# Fitting a minibinder to the strands of a dynein light chain

A phenylalanine sits in the short loop between two β-strands of the Strongyloidea dynein light chain, and a 67-residue minibinder pairs with the strand on each side of it. Every structure and binding outcome here comes from computation, with nothing measured.

Target sequence: MNFASRRKMSARRRESRRWRDPLEKALRPENILLKETNASKAKASDAILLLGRAIEECGIENEIATFLKKKFDEKHGDTWQCIVGRNFGMHLDCVEFIHMYISKISILLFRC

Starting binder: GRVRYRIEFVTADGDERTIELEMDAPDIEFEIEANYDPERGRLTLEISIESDLGSVFAVLEFPIPPQ

The two are predicted to dock like this:
């Protein structure tokens, strides 16, 4: 398997540490918590599944936001927005939202 | 101190919406990257706010028709 594209992965010392704390077991898909949503159960289940895949495929938090937004646009139409972060407050006026946690990371996927 | 960010945008239906973000962070790195796709009439903003105490990464997309 090809591997020129892997150079980015080998240079990930500080961002990998912030994204994946040493010995942090909570960054597994089964530990995703659905905190709050007004979306349908089907959309919320999709969001949880896609976040699980994003955790396995992405190396940093901004990649997770992009991954989720693009996949949700592809699958559910409409323009979705995504915010991922730690230790922040937010006030949001939106039509539909799905708020998830994994470890200390908050993920908000929403449509206005 | 506490830093507050305010993002104002207009939905496809013409409604005005606001996102407010706040973090306790005396030393903040803030970046915005904007990409416009004139074929789709879409503006995408990628916003990054980082500090030792917290982080926010936002991907927002808005309709802005070509003139």
């Amino acid at each position: 398997m090809n591997f020129a594209s892997r150079r980015k992965m080998s240079a990930r010392r500080r961002e990998s540490r912030r994204w994946r704390d040493p010995l942090e077991k909570a960054l597994r898909p089964e530990n995703i918590l659905l905190k709050e949503t007004n979306a349908s159960k089907a959309k919320a289940s999709d969001a949880i599944l896609l976040l699980g895949r994003a955790i396995e495929e992405c190396g940093i938090e901004n990649e997770i936001a992009t991954f989720l937004k693009k996949k949700f646009d592809e699958k559910h139409g409409d323009t979705w927005q995504c915010i991922v972060g730690r230790n922040f407050g937010m006030h949001l006026d939106c039509v539909e939202f799905i708020h998830m946690y994994i470890s200390k990371i908050s993920i908000l996927l929403f449509r206005c | 101190g506490r830093v507050r960010y305010r993002i104002e945008f207009v939905t496809a239906d013409g409604d005005e919406r606001t996102i407010e973000l706040e973090m306790d962070a005396p030393d903040i790195e803030f970046e915005i990257e904007a990409n416009y796709d004139p074929e789709r009439g879409r503006l995408t903003l990628e916003i990054s706010i980082e500090s030792d105490l917290g982080s926010v990464f936002a991907v927002l997309e808005f309709p802005i028709p070509p003139q």

That phenylalanine is the target's F88. Binder strand 5 makes backbone hydrogen bonds with target C82, V84 and R86, and rests side chains on the helix carrying target A65 and K69. Binder strand 2 pairs with target G89 and H91 and, along with strand 1, reaches C112 at the end of the target chain. Each variant is built from and compared with the baseline, meaning the best design so far.

## Strand 5 and its approaches

The R42H, S51A and L53N substitutions together are predicted to enhance affinity for the target. On binder strand 4, H42 gives up the arginine's hydrogen bond to target T79, and A51 loses a faint contact with target R18. In the following loop, N53 keeps the backbone hydrogen bond to target N87. These contacts don't explain the gain, and no single substitution can be credited. All three enter the baseline.

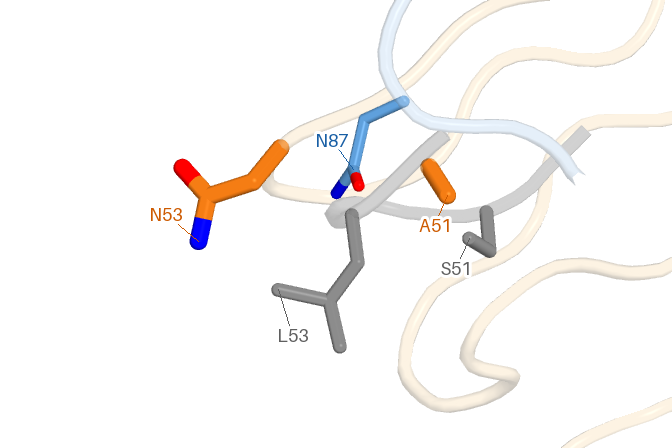
L53N and S51A near target N87, with old side chains in gray, new ones in orange and the target in blue. In every panel, a dashed line is a polar contact in that particular model; the description keeps to bonds found in a majority of the models.

Upon E61N, the complex is predicted to form less readily, so the glutamate stays. Binder E61, on strand 5, makes a salt bridge with target K69 despite lying near the target's acidic D73 and D78. Asparagine keeps the packing but offers the lysine only a hydrogen bond. The charge pair seems to be worth more than relief from the nearby like charges.

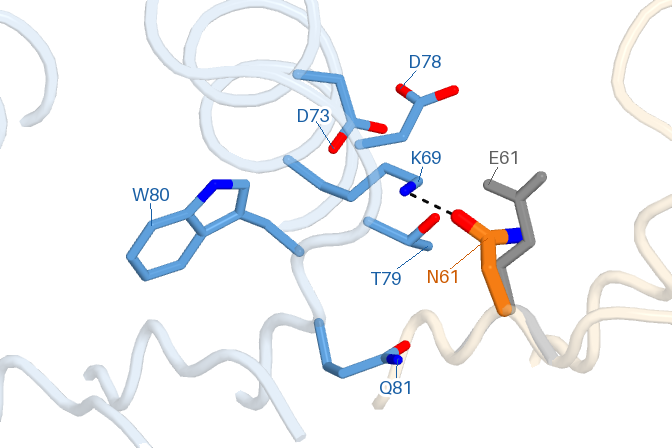
E61N among target K69, D73, D78, T79 and Q81.

After E33S, V56F and A58G, the binder is expected to bind far more loosely. Position 33 has no lasting contact either way. On strand 5, F56 reaches target I83 as well as F88, while G58 grazes target C82 and I83 as alanine did. The ring may crowd the interface, or glycine may weaken the strand, but the two effects can't be separated. None is kept.

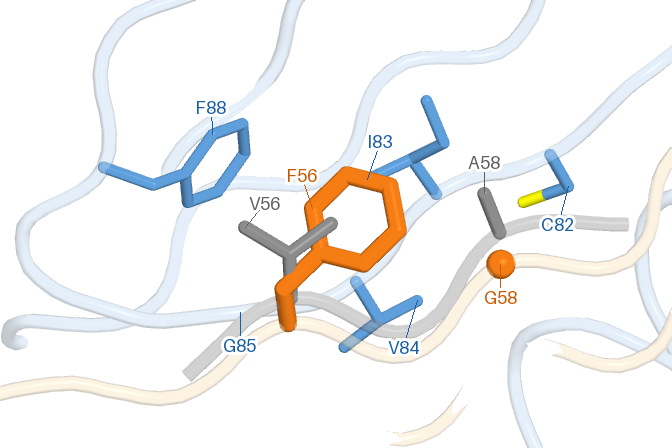
V56F and A58G beside target C82, I83, V84, G85 and F88.

The L60S substitution reduces predicted affinity and is dropped. Binder L60 lies lightly against target Q81, I83 and F110, whereas serine makes a hydrogen bond to Q81 alone. A new polar bond apparently doesn't repay the loss of even loose cover over a hydrophobic patch.

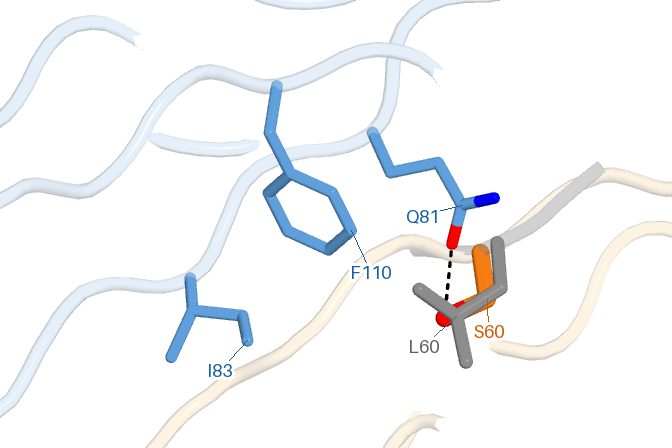
L60S with target Q81, I83 and F110.

## The rim and the target's F88 loop

Upon F9M, E16R and E29D, the modelled complex forms about as readily as before, and the baseline is unchanged. On strand 1, methionine rests on target C112 as phenylalanine did. Binder position 16 only brushes target D93 with either charge, and D29 picks up a contact with target R13 without evident benefit.

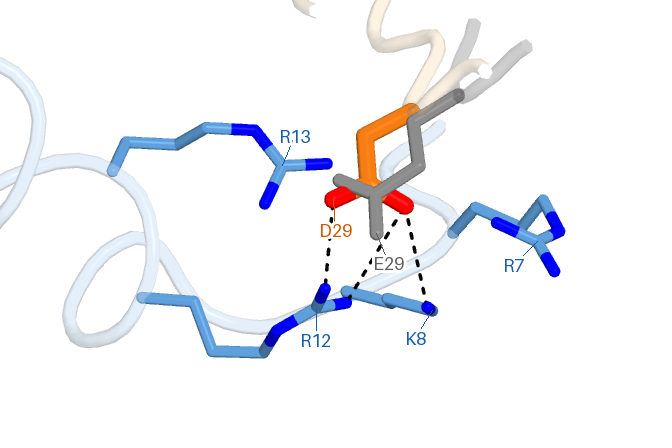
E29D near target R7, K8, R12 and R13.

After M23Q, the binder is predicted to bind more loosely, so methionine remains. Both side chains lie against target F88 from strand 2, but with glutamine the binder shifts and its S55 loses a hydrogen bond to target E61. A polar amide is plausibly a poorer partner for the aromatic ring.

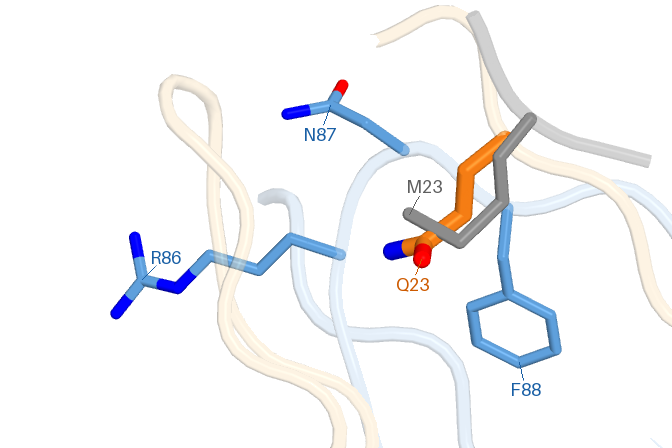
M23Q beside target R86, N87 and F88.

The I32L, E33Q and S55D substitutions reduce computed affinity and are set aside. On strand 5, D55 trades serine's hydrogen bond to target E61 for a salt bridge with target R18 and a hydrogen bond to target N87. The pose moves, and binder N53 loses its backbone bond to that same asparagine. Binder L32 and Q33 merely skim the target's N-terminal region. Placing a carboxylate near target E61 may be the cost, though it isn't tested alone.

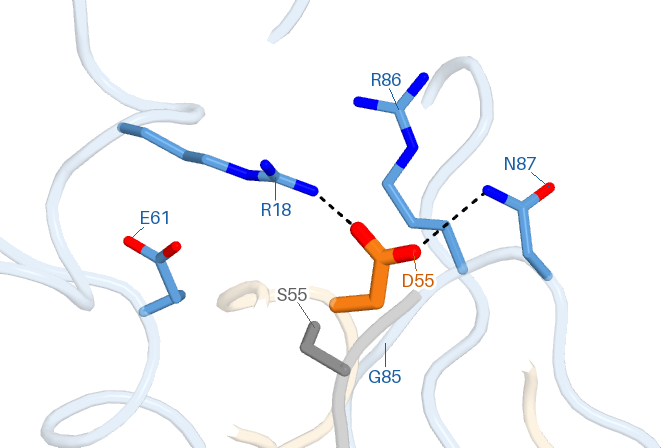
S55D with target R18, E61, R86 and N87.

## Against the target helix

Upon V59I, the complex is predicted to form more readily. Binder V59 already rests on target A65 and K69 while its backbone pairs with target C82. Isoleucine keeps all of this and adds packing against target T66 and C82. The extra carbon probably fills spare room between helix and sheet, while preserving the β-branching that suits a strand. I59 joins the baseline.

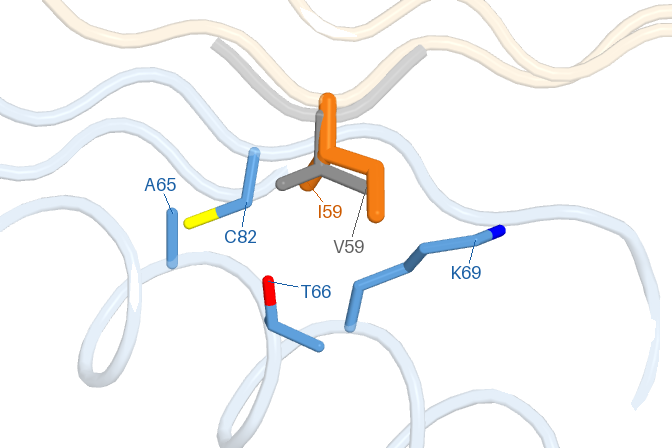
V59I among target A65, T66, K69 and C82.

## Beside the target's C-terminus

After R17Y, the binder is expected to bind more loosely. Binder R17, on strand 2, lies along target D93 and C112 and donates a hydrogen bond to the C112 backbone. Tyrosine retains only the C112 packing, the pose shifts, and binder T18 loses its backbone pairing with target D93. A rigid, neutral ring seems a poor replacement for a flexible cation, and arginine stays.

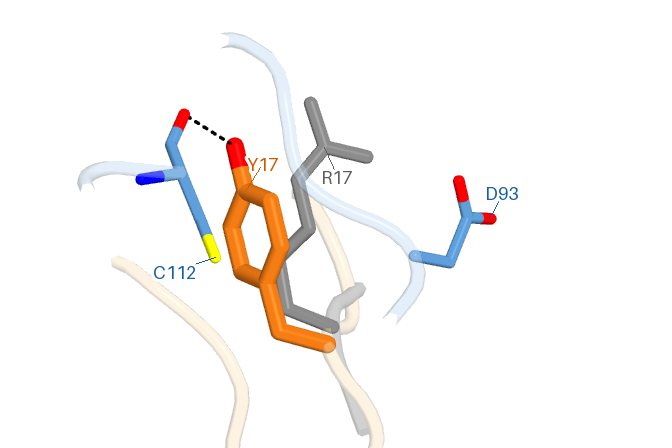
R17Y near target D93 and C112, with the old binder laid onto the new pose.

The R17E substitution sharply reduces predicted affinity and is also dropped. Glutamate still touches target C112 but loses both the hydrogen bond and the contact with target D93. Since reversing the charge costs more than removing it, this corner of the target probably favors a positive partner.

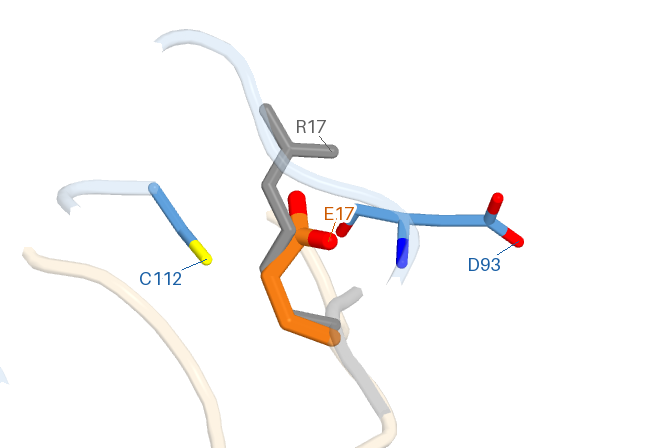
R17E near target D93 and C112, with the old binder superimposed on the new pose.

Upon A12D, the modelled complex forms more readily. This binder position lies in the loop between strands 1 and 2, and neither residue makes a lasting target contact. Elsewhere, binder T11 and I19 lose their packing on target C112 and L92, respectively. The contacts offer no explanation for the improvement, and D12 is carried forward.

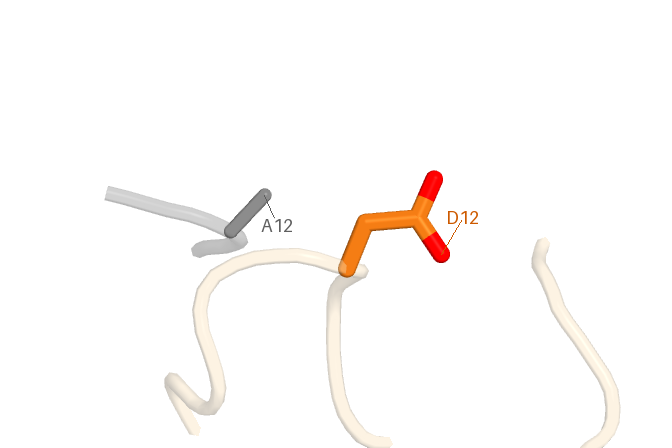
A12D on the binder, with no target residue close enough to be drawn.

## The middle of strand 5

After M23L, F57W and A58E, the binder is predicted to bind far more loosely, and it can't be placed reliably on the target. In the baseline, F57 rests on target N62 and A65, A58 on target I83, and M23 grazes the target's F88 loop. A larger ring against the helix or a charge against isoleucine could each be disruptive, but the cause is unresolved. The baseline stands.

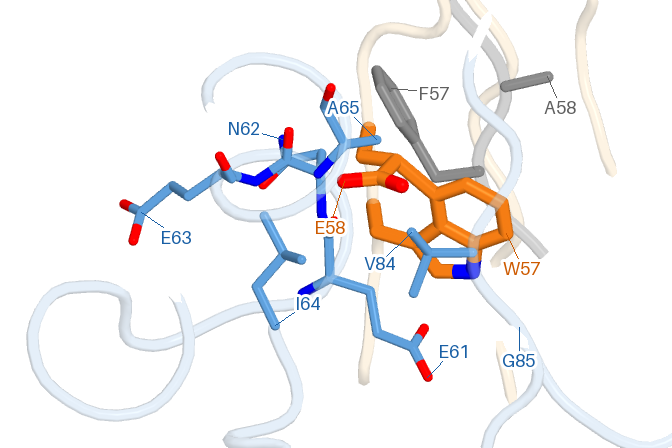
F57W and A58E laid onto the earlier design's pose, near target E61, N62, A65 and V84.

The V56I substitution reduces computed affinity, so valine is retained. Isoleucine still meets target F88, but the neighboring binder F57 loses contact with target A65. The same added carbon that helps at position 59 seems to find less room here, which also fits the poor showing of the variant containing V56F.

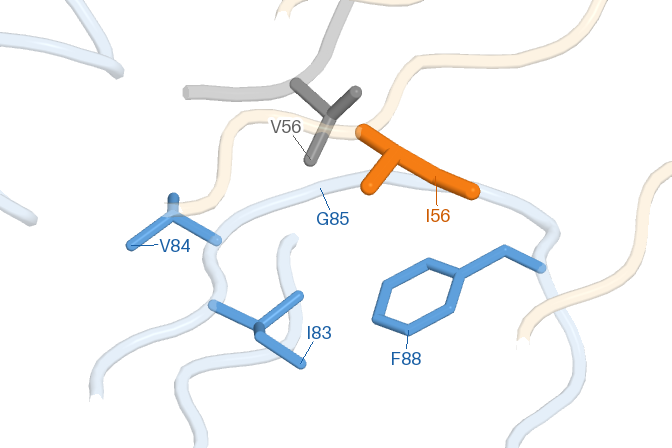
V56I beside target I83, V84, G85 and F88.

## Along strands 1 and 2

Upon T11N, R17K and E22T, the complex is predicted to form more readily. Binder N11 donates a hydrogen bond to the backbone of target C112, which threonine hardly reached. K17 keeps the positive charge and the packing on target D93 and C112, though it loses arginine's salt bridge and hydrogen bond. T22 preserves the backbone pairing with target G89 and adds a side-chain hydrogen bond to it. The new bonds may outweigh those lost, but the credit belongs to the set, and all three enter the baseline.

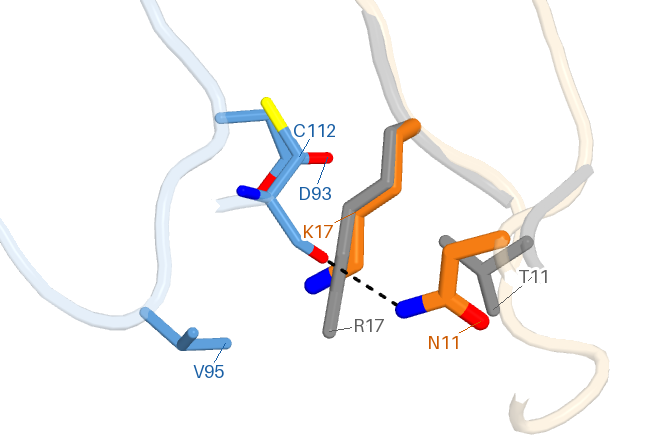
R17K and T11N with target D93, V95 and C112.

After E16Q, L21K and L60A, the binder is expected to bind much more loosely, and no dependable arrangement of the complex emerges. In the baseline, L21 sits on target I83 and F88, L60 leans on target Q81, and E16 scarcely reaches target D93. Burying a lysine would be costly, and shortening position 60 echoes L60S, so either could contribute. None is kept.

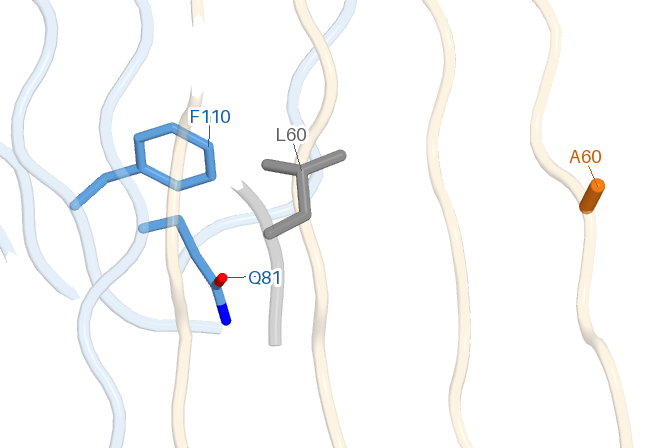
L60A laid onto the earlier design's pose, near target Q81 and F110.

The I19K, R40K and S55L substitutions greatly reduce predicted affinity, again leaving the binder's placement uncertain. In the baseline, I19 covers target F110 and C112, S55 pairs through its backbone with target R86, and loop residue R40 only brushes target T79. Charge on a hydrophobic patch and bulk at position 55 are both plausible causes. The variant is discarded.

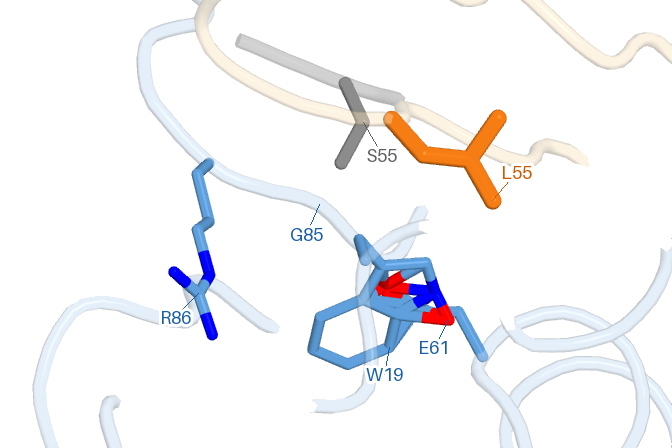
S55L with target W19, E61, G85 and R86.

Upon K17F, E20Q and L21V, the modelled complex forms far less readily, and the baseline holds. Binder F17 loses target D93, while V21 only grazes the target I83 and F88 side chains that leucine covered. Q20 keeps its backbone pairing with target H91. Binder F9, N11 and I19 all lose their hold on target C112. Both the missing charge and the shorter hydrophobic side chain may matter.

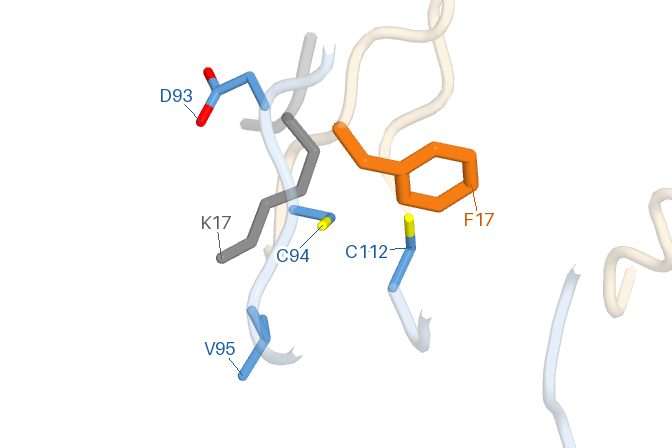
K17F near target D93, C94, V95 and C112.

After N11D, the binder is predicted to bind far more loosely, so asparagine stays. Its amide donates a hydrogen bond to the backbone of target C112, whereas aspartate, nearly identical in shape, has no side-chain donor and makes no lasting contact. The missing donor, perhaps with repulsion from the target's chain end, is the likely reason.

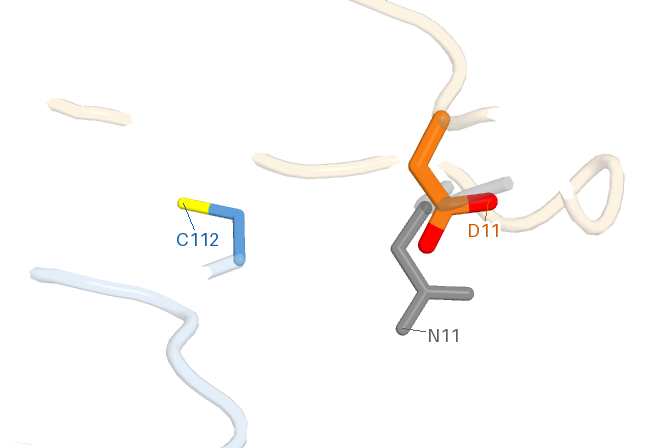
N11D beside target C112.

## The whole interface

The best design overall carries T11N, A12D, R17K, E22T, R42H, S51A, L53N and V59I. It is predicted to bind far better than the starting binder, and its interface is modelled with confidence.

Final binder: GRVRYRIEFVNDDGDEKTIELTMDAPDIEFEIEANYDPERGHLTLEISIEADNGSVFAILEFPIPPQ

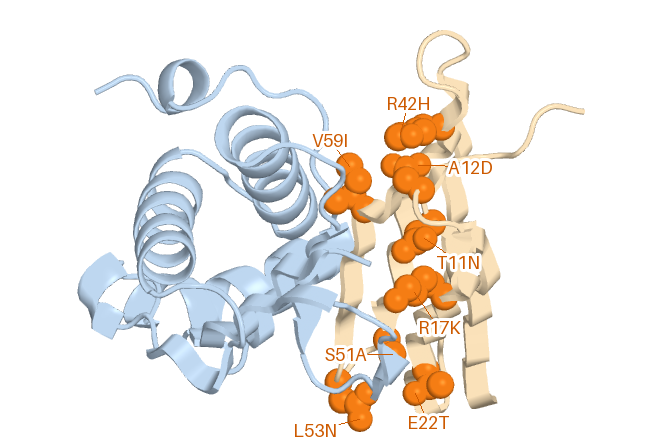
The final complex, with the target in pale blue, the binder in pale orange and side chains that differ from the start as orange spheres.

The predictions favor a binder whose strands 2 and 5 pair with the target backbone and carry closely sized hydrophobic side chains. That means isoleucine at binder position 59 against the helix, valine at 56 and methionine at 23 by target F88, and leucine at 60. Binder I19, L21, F57 and A58 complete the packing, although the evidence for them comes from variants with several substitutions.

At the ends of the interface, the predictions favor specific polar partners: glutamate at binder position 61 for target K69, lysine or arginine at 17 beside target D93, and a neutral hydrogen-bond donor such as asparagine at 11 for the target C112 backbone. They disfavor acids at binder positions 11 and 17, aromatic rings at 17, extra bulk at 56 and a short side chain at 60. More tentatively, they argue for keeping serine at 55 and keeping charges out of positions 19, 21 and 58.